# Nanobody mutations against a Comamonadaceae TIR domain-containing protein

The target is a TIR domain-containing protein from Comamonadaceae, and the sequence used here may be a single domain of it.

Target sequence: MQTEDDPRIQLPEGSFDGRHAFDVHLRSAFAAAAQQNWREFVWSDPDFSDWPLGERSVIDALQAWASAGRQLVMVAQRFDVFEREHARFVHWRRMWGHIIDCRVCNGPGMPQVPSAIWTPSWFLHRIDIEHVRGVCGASPESRRAVRERIDECLRHAKPGFPTSTLGL

Starting nanobody (VHH): QVQLQESGGGLVQAGGSLRLSCAASGYTFSIVIMGWYRQAPGKEREFVAAISSNGNTYYADSVKGRFTISRDNAKNTVYLQMNSLKPEDTAVYYCAALALISDEYTLYWGQGTQVTVSS

Numbering runs sequentially along each chain and follows no antibody scheme. The target site comprises helical residues R56, I59, D60, Q63, S67, R88, H91, W92, R94 and M95, and loop residues W96, H98, I99 and L168. All structures and binding outcomes here are computational estimates, with nothing measured.

Each mutant is built on and compared with the baseline, the best design so far, which is initially the starting nanobody.

## Mutant 1: L to N at position 100, D to G at 103, E to A at 104

In the binder's CDR3, L100 rests against target R56, while D103 forms salt bridges with target R56 and R88 and a backbone hydrogen bond to the latter. Binder E104 only grazes that same R88.

The mutant ranks lower, and the baseline stays. No reliable binding pose emerges. Removing two acids near target arginines may cost attraction, but the three mutations cannot be judged separately.

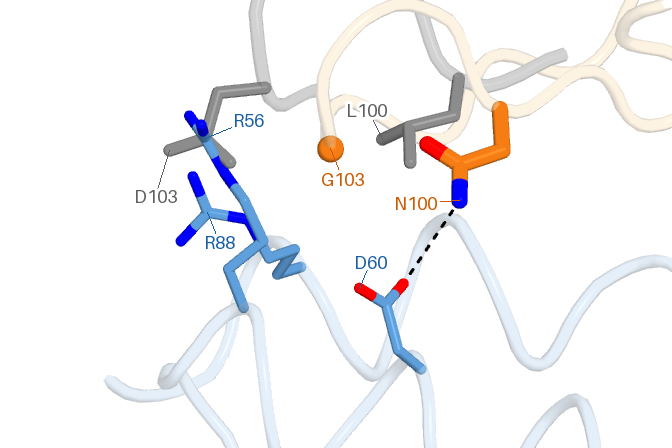
D to G at position 103 and L to N at 100 near target R56, D60 and R88, with old side chains gray, new ones orange and target residues blue. These views use one predicted model apiece and draw its polar contacts as dashes; only those that persist from model to model count as bonds in the text.

## Mutant 2: I to V at position 33

Binder I33, in CDR1, lies against target M95 and W96. Valine keeps its branched, nonpolar character with one carbon fewer.

The modelled interaction gets much stronger, and this mutant becomes the baseline. V33 touches the same two residues. Elsewhere, binder Y58 gains contact with target A66, and binder K64 approaches the like-charged target R70. A smaller side chain may let the surfaces settle together, though the contacts hardly explain so large a gain.

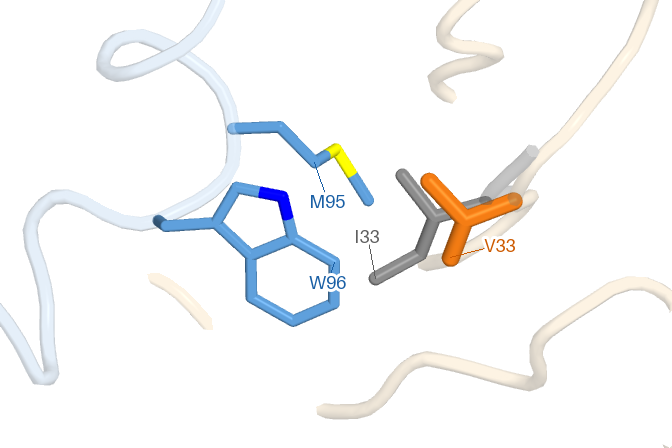
I to V at position 33, beside target M95 and W96.

## Mutant 3: V to P at position 33, S to L at 52, D to T at 103

Binder V33 touches target M95 and W96, whereas S52 in CDR2 has no consistent partner. Binder D103 has a salt bridge to target R56 and a backbone hydrogen bond to target R88.

This combination comes out far behind in the prediction, without a dependable pose. Proline might distort CDR1, leucine might crowd the interface, and threonine cannot keep the salt bridge. Their individual effects are unresolved.

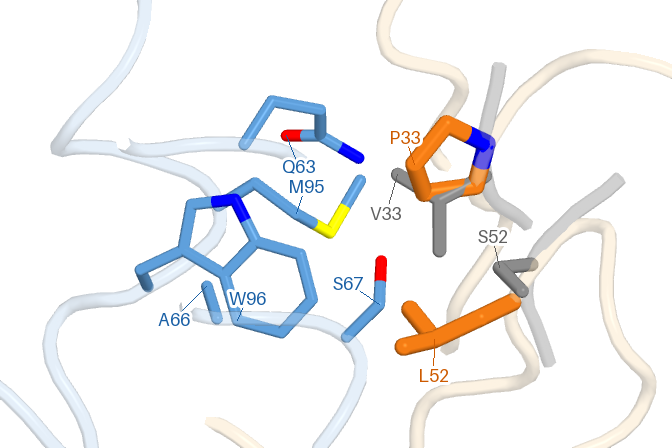
V to P at position 33 and S to L at 52, with target S67, M95 and W96.

## Mutant 4: L to W at position 98

L98, in the binder's CDR3, sits against target M95. Tryptophan replaces it with a large double ring.

The mutation is computed to be strongly unfavorable. W98 reaches target R94 as well as M95, and CDR2 contacts rearrange: binder Y58 trades packing on target A66 and S67 for H98, while binder S52 and N56 make new kinds of contact with target S67. The added bulk probably shifts how the whole nanobody sits.

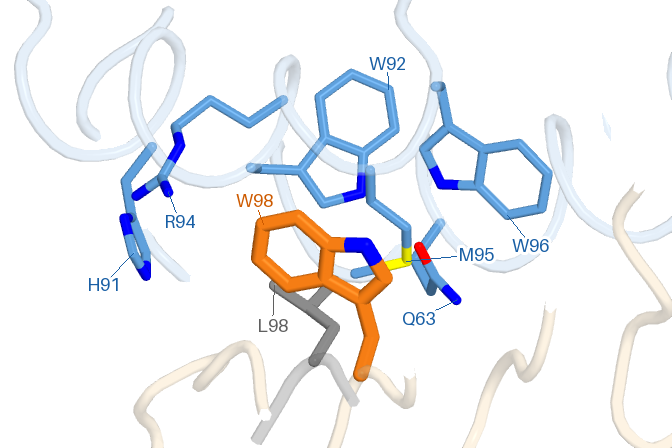
L to W at position 98, among target H91, W92, R94 and M95.

## Mutant 5: Y to E at position 105

The binder's CDR3 residue Y105 nestles among target I59, R88, H91 and W92 and hydrogen-bonds to target D60.

With glutamate, the design ranks far lower and cannot be placed with confidence. The likely costs are lost ring packing and a negative charge near target D60.

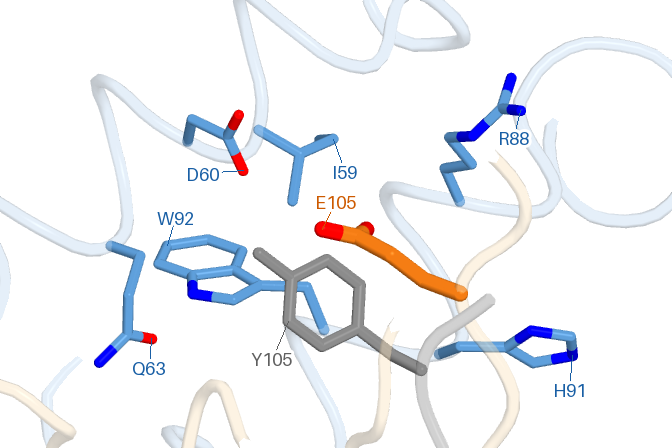
Y to E at position 105, with target I59, D60, R88, H91 and W92.

## Mutant 6: Y to T at position 105

Threonine is neutral and has a hydroxyl, but lacks the ring with which binder Y105 spans target I59, R88, H91 and W92 and reaches D60.

The modelled interaction gets much weaker, and the pose is uncertain. Since both a neutral and an acidic replacement fall behind, losing tyrosine's surface and reach is the simplest shared explanation.

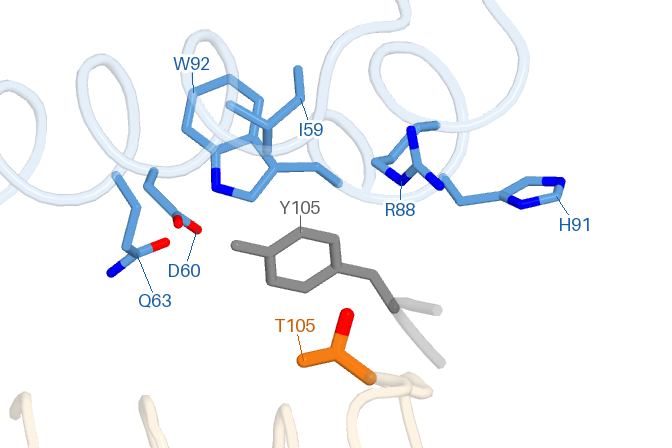
Y to T at position 105, laid onto the baseline pose beside target I59, D60, H91 and W92.

## Mutant 7: D to Y at position 103

Binder D103 pairs with the charge of target R56 and makes a backbone hydrogen bond to target R88. Here a neutral aromatic takes its place.

The mutant comes out behind in the prediction. Y103 leans on target R56, but both polar interactions disappear. Binder V32 gains target Q63, and binder Y58 again moves its packing to target H98. These contacts apparently do not make up for the lost charge pairing.

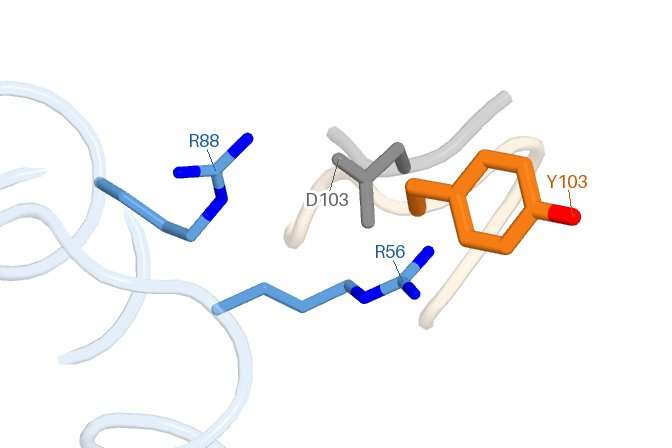
D to Y at position 103, near target R56 and R88.

## Mutant 8: L to Y at position 98

Binder L98, which contacts target M95, now becomes tyrosine.

The design ranks far lower, and no convincing pose is found. Together with the tryptophan result, this suggests that the space beside target M95 fits leucine better than a large, rigid ring.

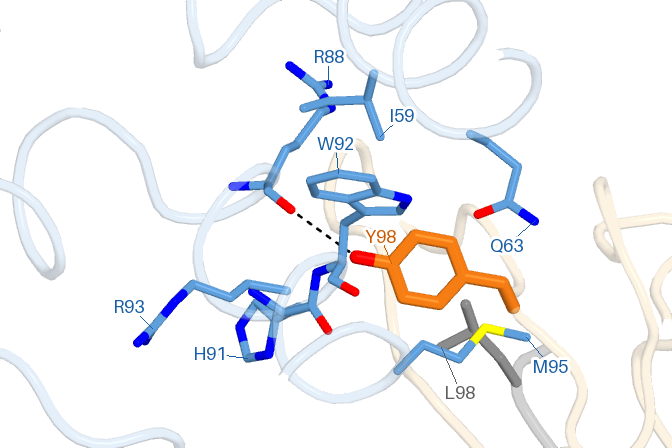
L to Y at position 98, with target Q63, H91, W92 and M95.

## Mutant 9: V to A at position 32, S to D at 52, N to F at 56

Neither binder V32 in CDR1 nor S52 in CDR2 touches the target consistently. N56, also in CDR2, rests on target S67.

The set is computed to be highly unfavorable, leaving the binding geometry unresolved. A new charge or a bulky ring may fit poorly near target S67, but no single mutation can be blamed.

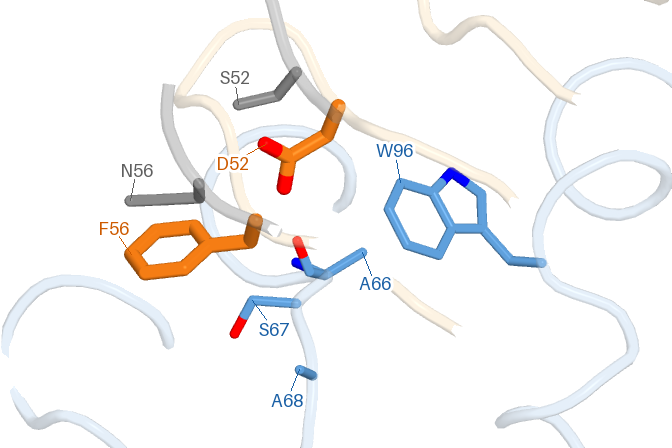
S to D at position 52 and N to F at 56, near target A66, S67, A68 and W96.

## Mutant 10: L to E at position 100

Binder L100 lies along target R56. Glutamate puts a negative charge next to that arginine.

The modelled interaction weakens sharply, and there is no trustworthy pose to inspect. Leucine may be useful for covering the arginine's hydrocarbon stem, and an acid may be repelled by nearby target D60.

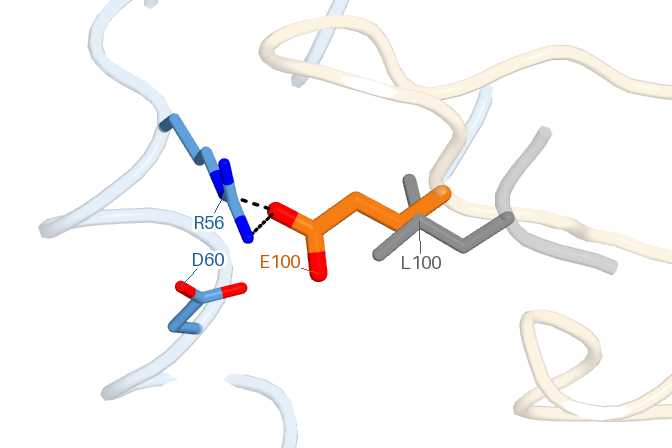
L to E at position 100, beside target R56 and D60.

## Mutant 11: V to I at position 32, Y to H at 58, Y to A at 105

Binder V32 has no regular partner, while Y58 in CDR2 touches target A66, S67 and W96. Binder Y105 contacts target I59, R88, H91 and W92 and hydrogen-bonds to D60.

This mutant falls far behind in the prediction, and its placement is unclear. Losing the Y105 ring could be enough, given the earlier single mutations there, though the other changes may contribute.

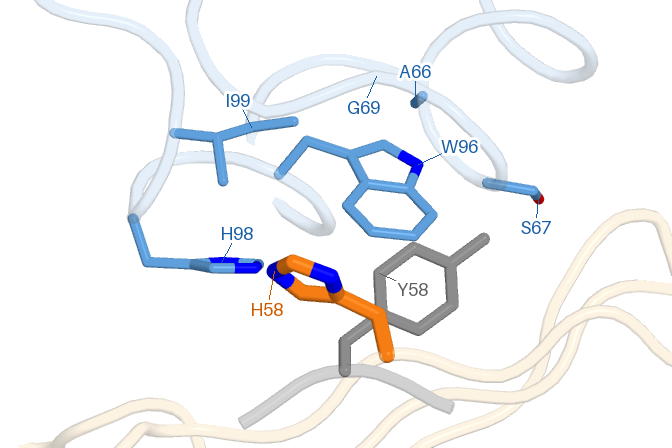
Y to H at position 58, with target A66, S67, W96 and H98.

## Mutant 12: L to D at position 100

Aspartate, the shorter acid, replaces binder L100 where it meets target R56.

The result ranks much lower. D100 keeps that contact and adds a salt bridge to target R56, but it also sits close to the negative target D60. Repulsion and lost nonpolar surface could explain the results for both acids. A new salt bridge has to be weighed against the other charges around it.

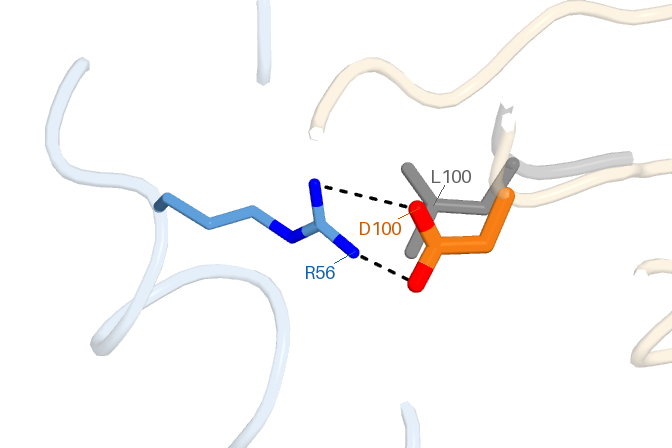
L to D at position 100, next to target R56.

## Mutant 13: G to N at position 35

G35, in the binder's CDR1, only brushes target M95. Asparagine adds a small polar side chain.

The mutation is computed to be favorable and joins V33 in the new baseline. N35 presses against target M95 and hydrogen-bonds to its backbone, while binder Y37 loses its own bond to that backbone. Binder S52 gains packing and a hydrogen bond at target S67, and binder V32 meets target Q63. Filling space beside target M95 may help, as may these surrounding adjustments.

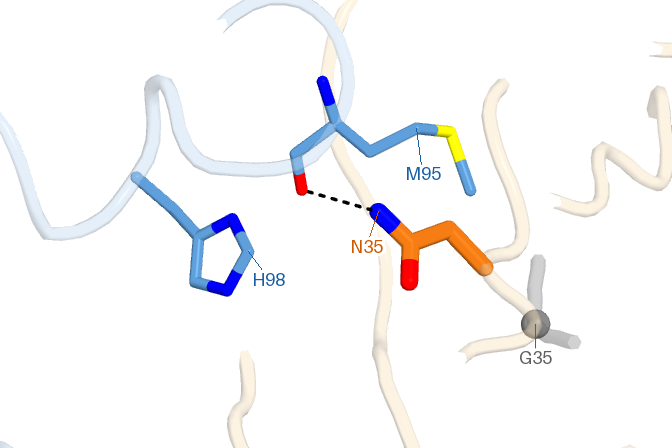
G to N at position 35, with target M95 and H98.

## Mutant 14: N to D at position 56

In this baseline, binder N56 hydrogen-bonds to the backbone of target S67. Aspartate has nearly the same shape but carries a charge.

The modelled interaction becomes far weaker, with no well-defined pose. Asparagine probably donates its hydrogen bond to a backbone carbonyl, which a charged aspartate side chain cannot do.

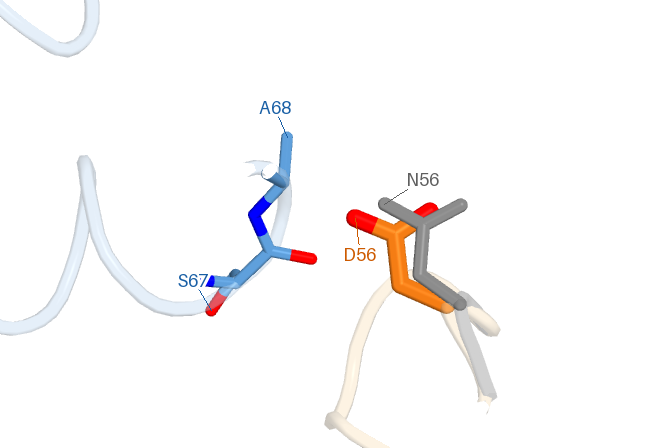
N to D at position 56, laid onto the baseline pose near target S67 and A68.

## Mutant 15: N to G at position 35, S to M at 52, Y to E at 58

Binder N35 and S52 touch target M95 and S67, respectively, each bonding to its partner's backbone. Binder Y58 hydrogen-bonds to the target backbone at A66, S67 and G69 and lies against target W96, H98 and I99.

The mutant ranks higher and becomes the baseline. M52 spans target S67 and W96, and E58 hydrogen-bonds to target H98. G35 makes no lasting contact, but binder Y37 regains its bond to the target M95 backbone.

With glycine restored, the design differs from mutant 2 only at positions 52 and 58, so that pair appears beneficial. Methionine's nonpolar reach and glutamate's hydrogen bond are plausible reasons, though neither is tested alone.

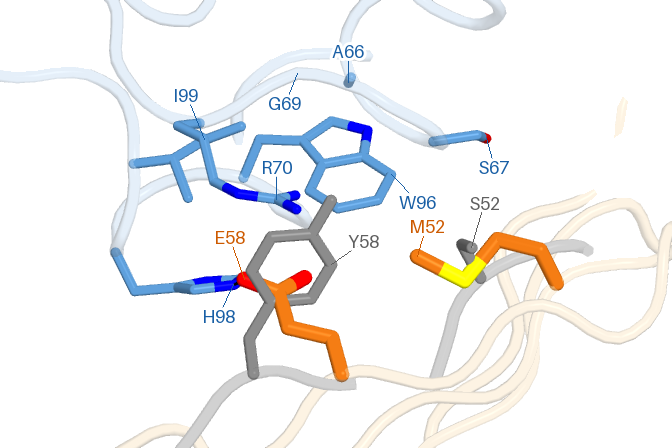
Y to E at position 58 and S to M at 52, with target S67, R70, W96 and H98.

## Mutant 16: E to K at position 104

E104, in the binder's CDR3, now hydrogen-bonds to target H91. Lysine reverses its charge.

The prediction puts this mutant far behind and yields no reliable pose. Lysine cannot accept a hydrogen bond as glutamate does, and nearby target R88 may repel it.

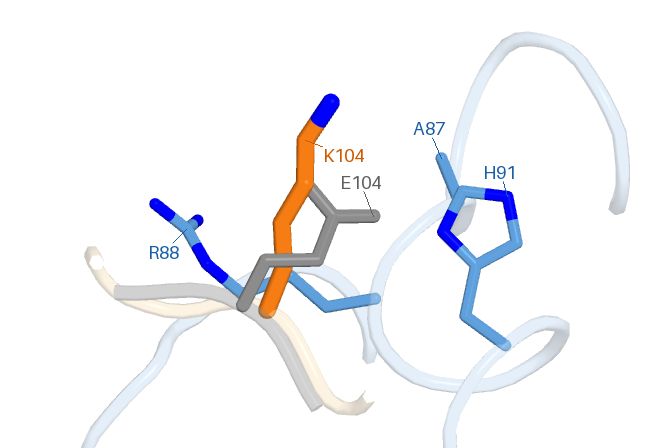
E to K at position 104, laid onto the baseline pose beside target A87, R88 and H91.

## The final design and what the target wants

The best design is mutant 15, which carries I to V at position 33, S to M at 52 and Y to E at 58. It ranks far above the starting nanobody, and its interface is predicted with confidence.

Final sequence: QVQLQESGGGLVQAGGSLRLSCAASGYTFSIVVMGWYRQAPGKEREFVAAIMSNGNTEYADSVKGRFTISRDNAKNTVYLQMNSLKPEDTAVYYCAALALISDEYTLYWGQGTQVTVSS

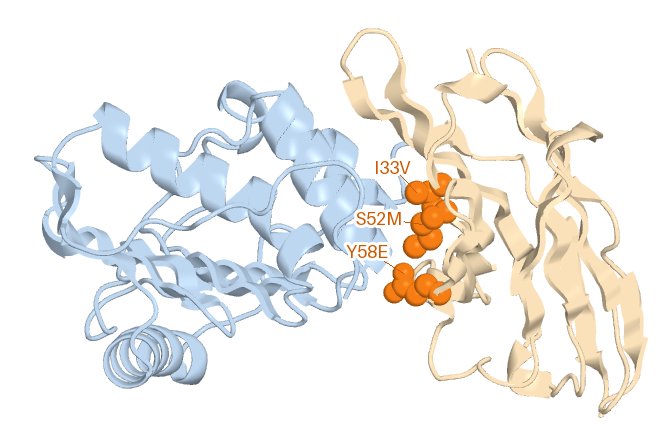
The final complex, with the target pale blue, the binder pale orange and side chains that differ from the start as orange spheres.

The predictions favor moderately sized nonpolar side chains around target M95 and W96, supplied by binder V33, M52, L98 and L107. The binder's framework adds Y37 against target M95, F47 against target H98 and R45 against target L168, although these positions and L107 are never varied.

In CDR3, they favor tyrosine at 105 for packing on target I59 and W92 and bonding to D60, leucine at 100 and aspartate at 103 beside target R56, and glutamate at 104 facing target H91. In CDR2, they favor asparagine at 56 for the target S67 backbone, and methionine at 52 paired with glutamate at 58.

They disfavor large aromatics at binder position 98, acids at 56 or 100, tyrosine at 103, lysine at 104 and loss of the ring at 105.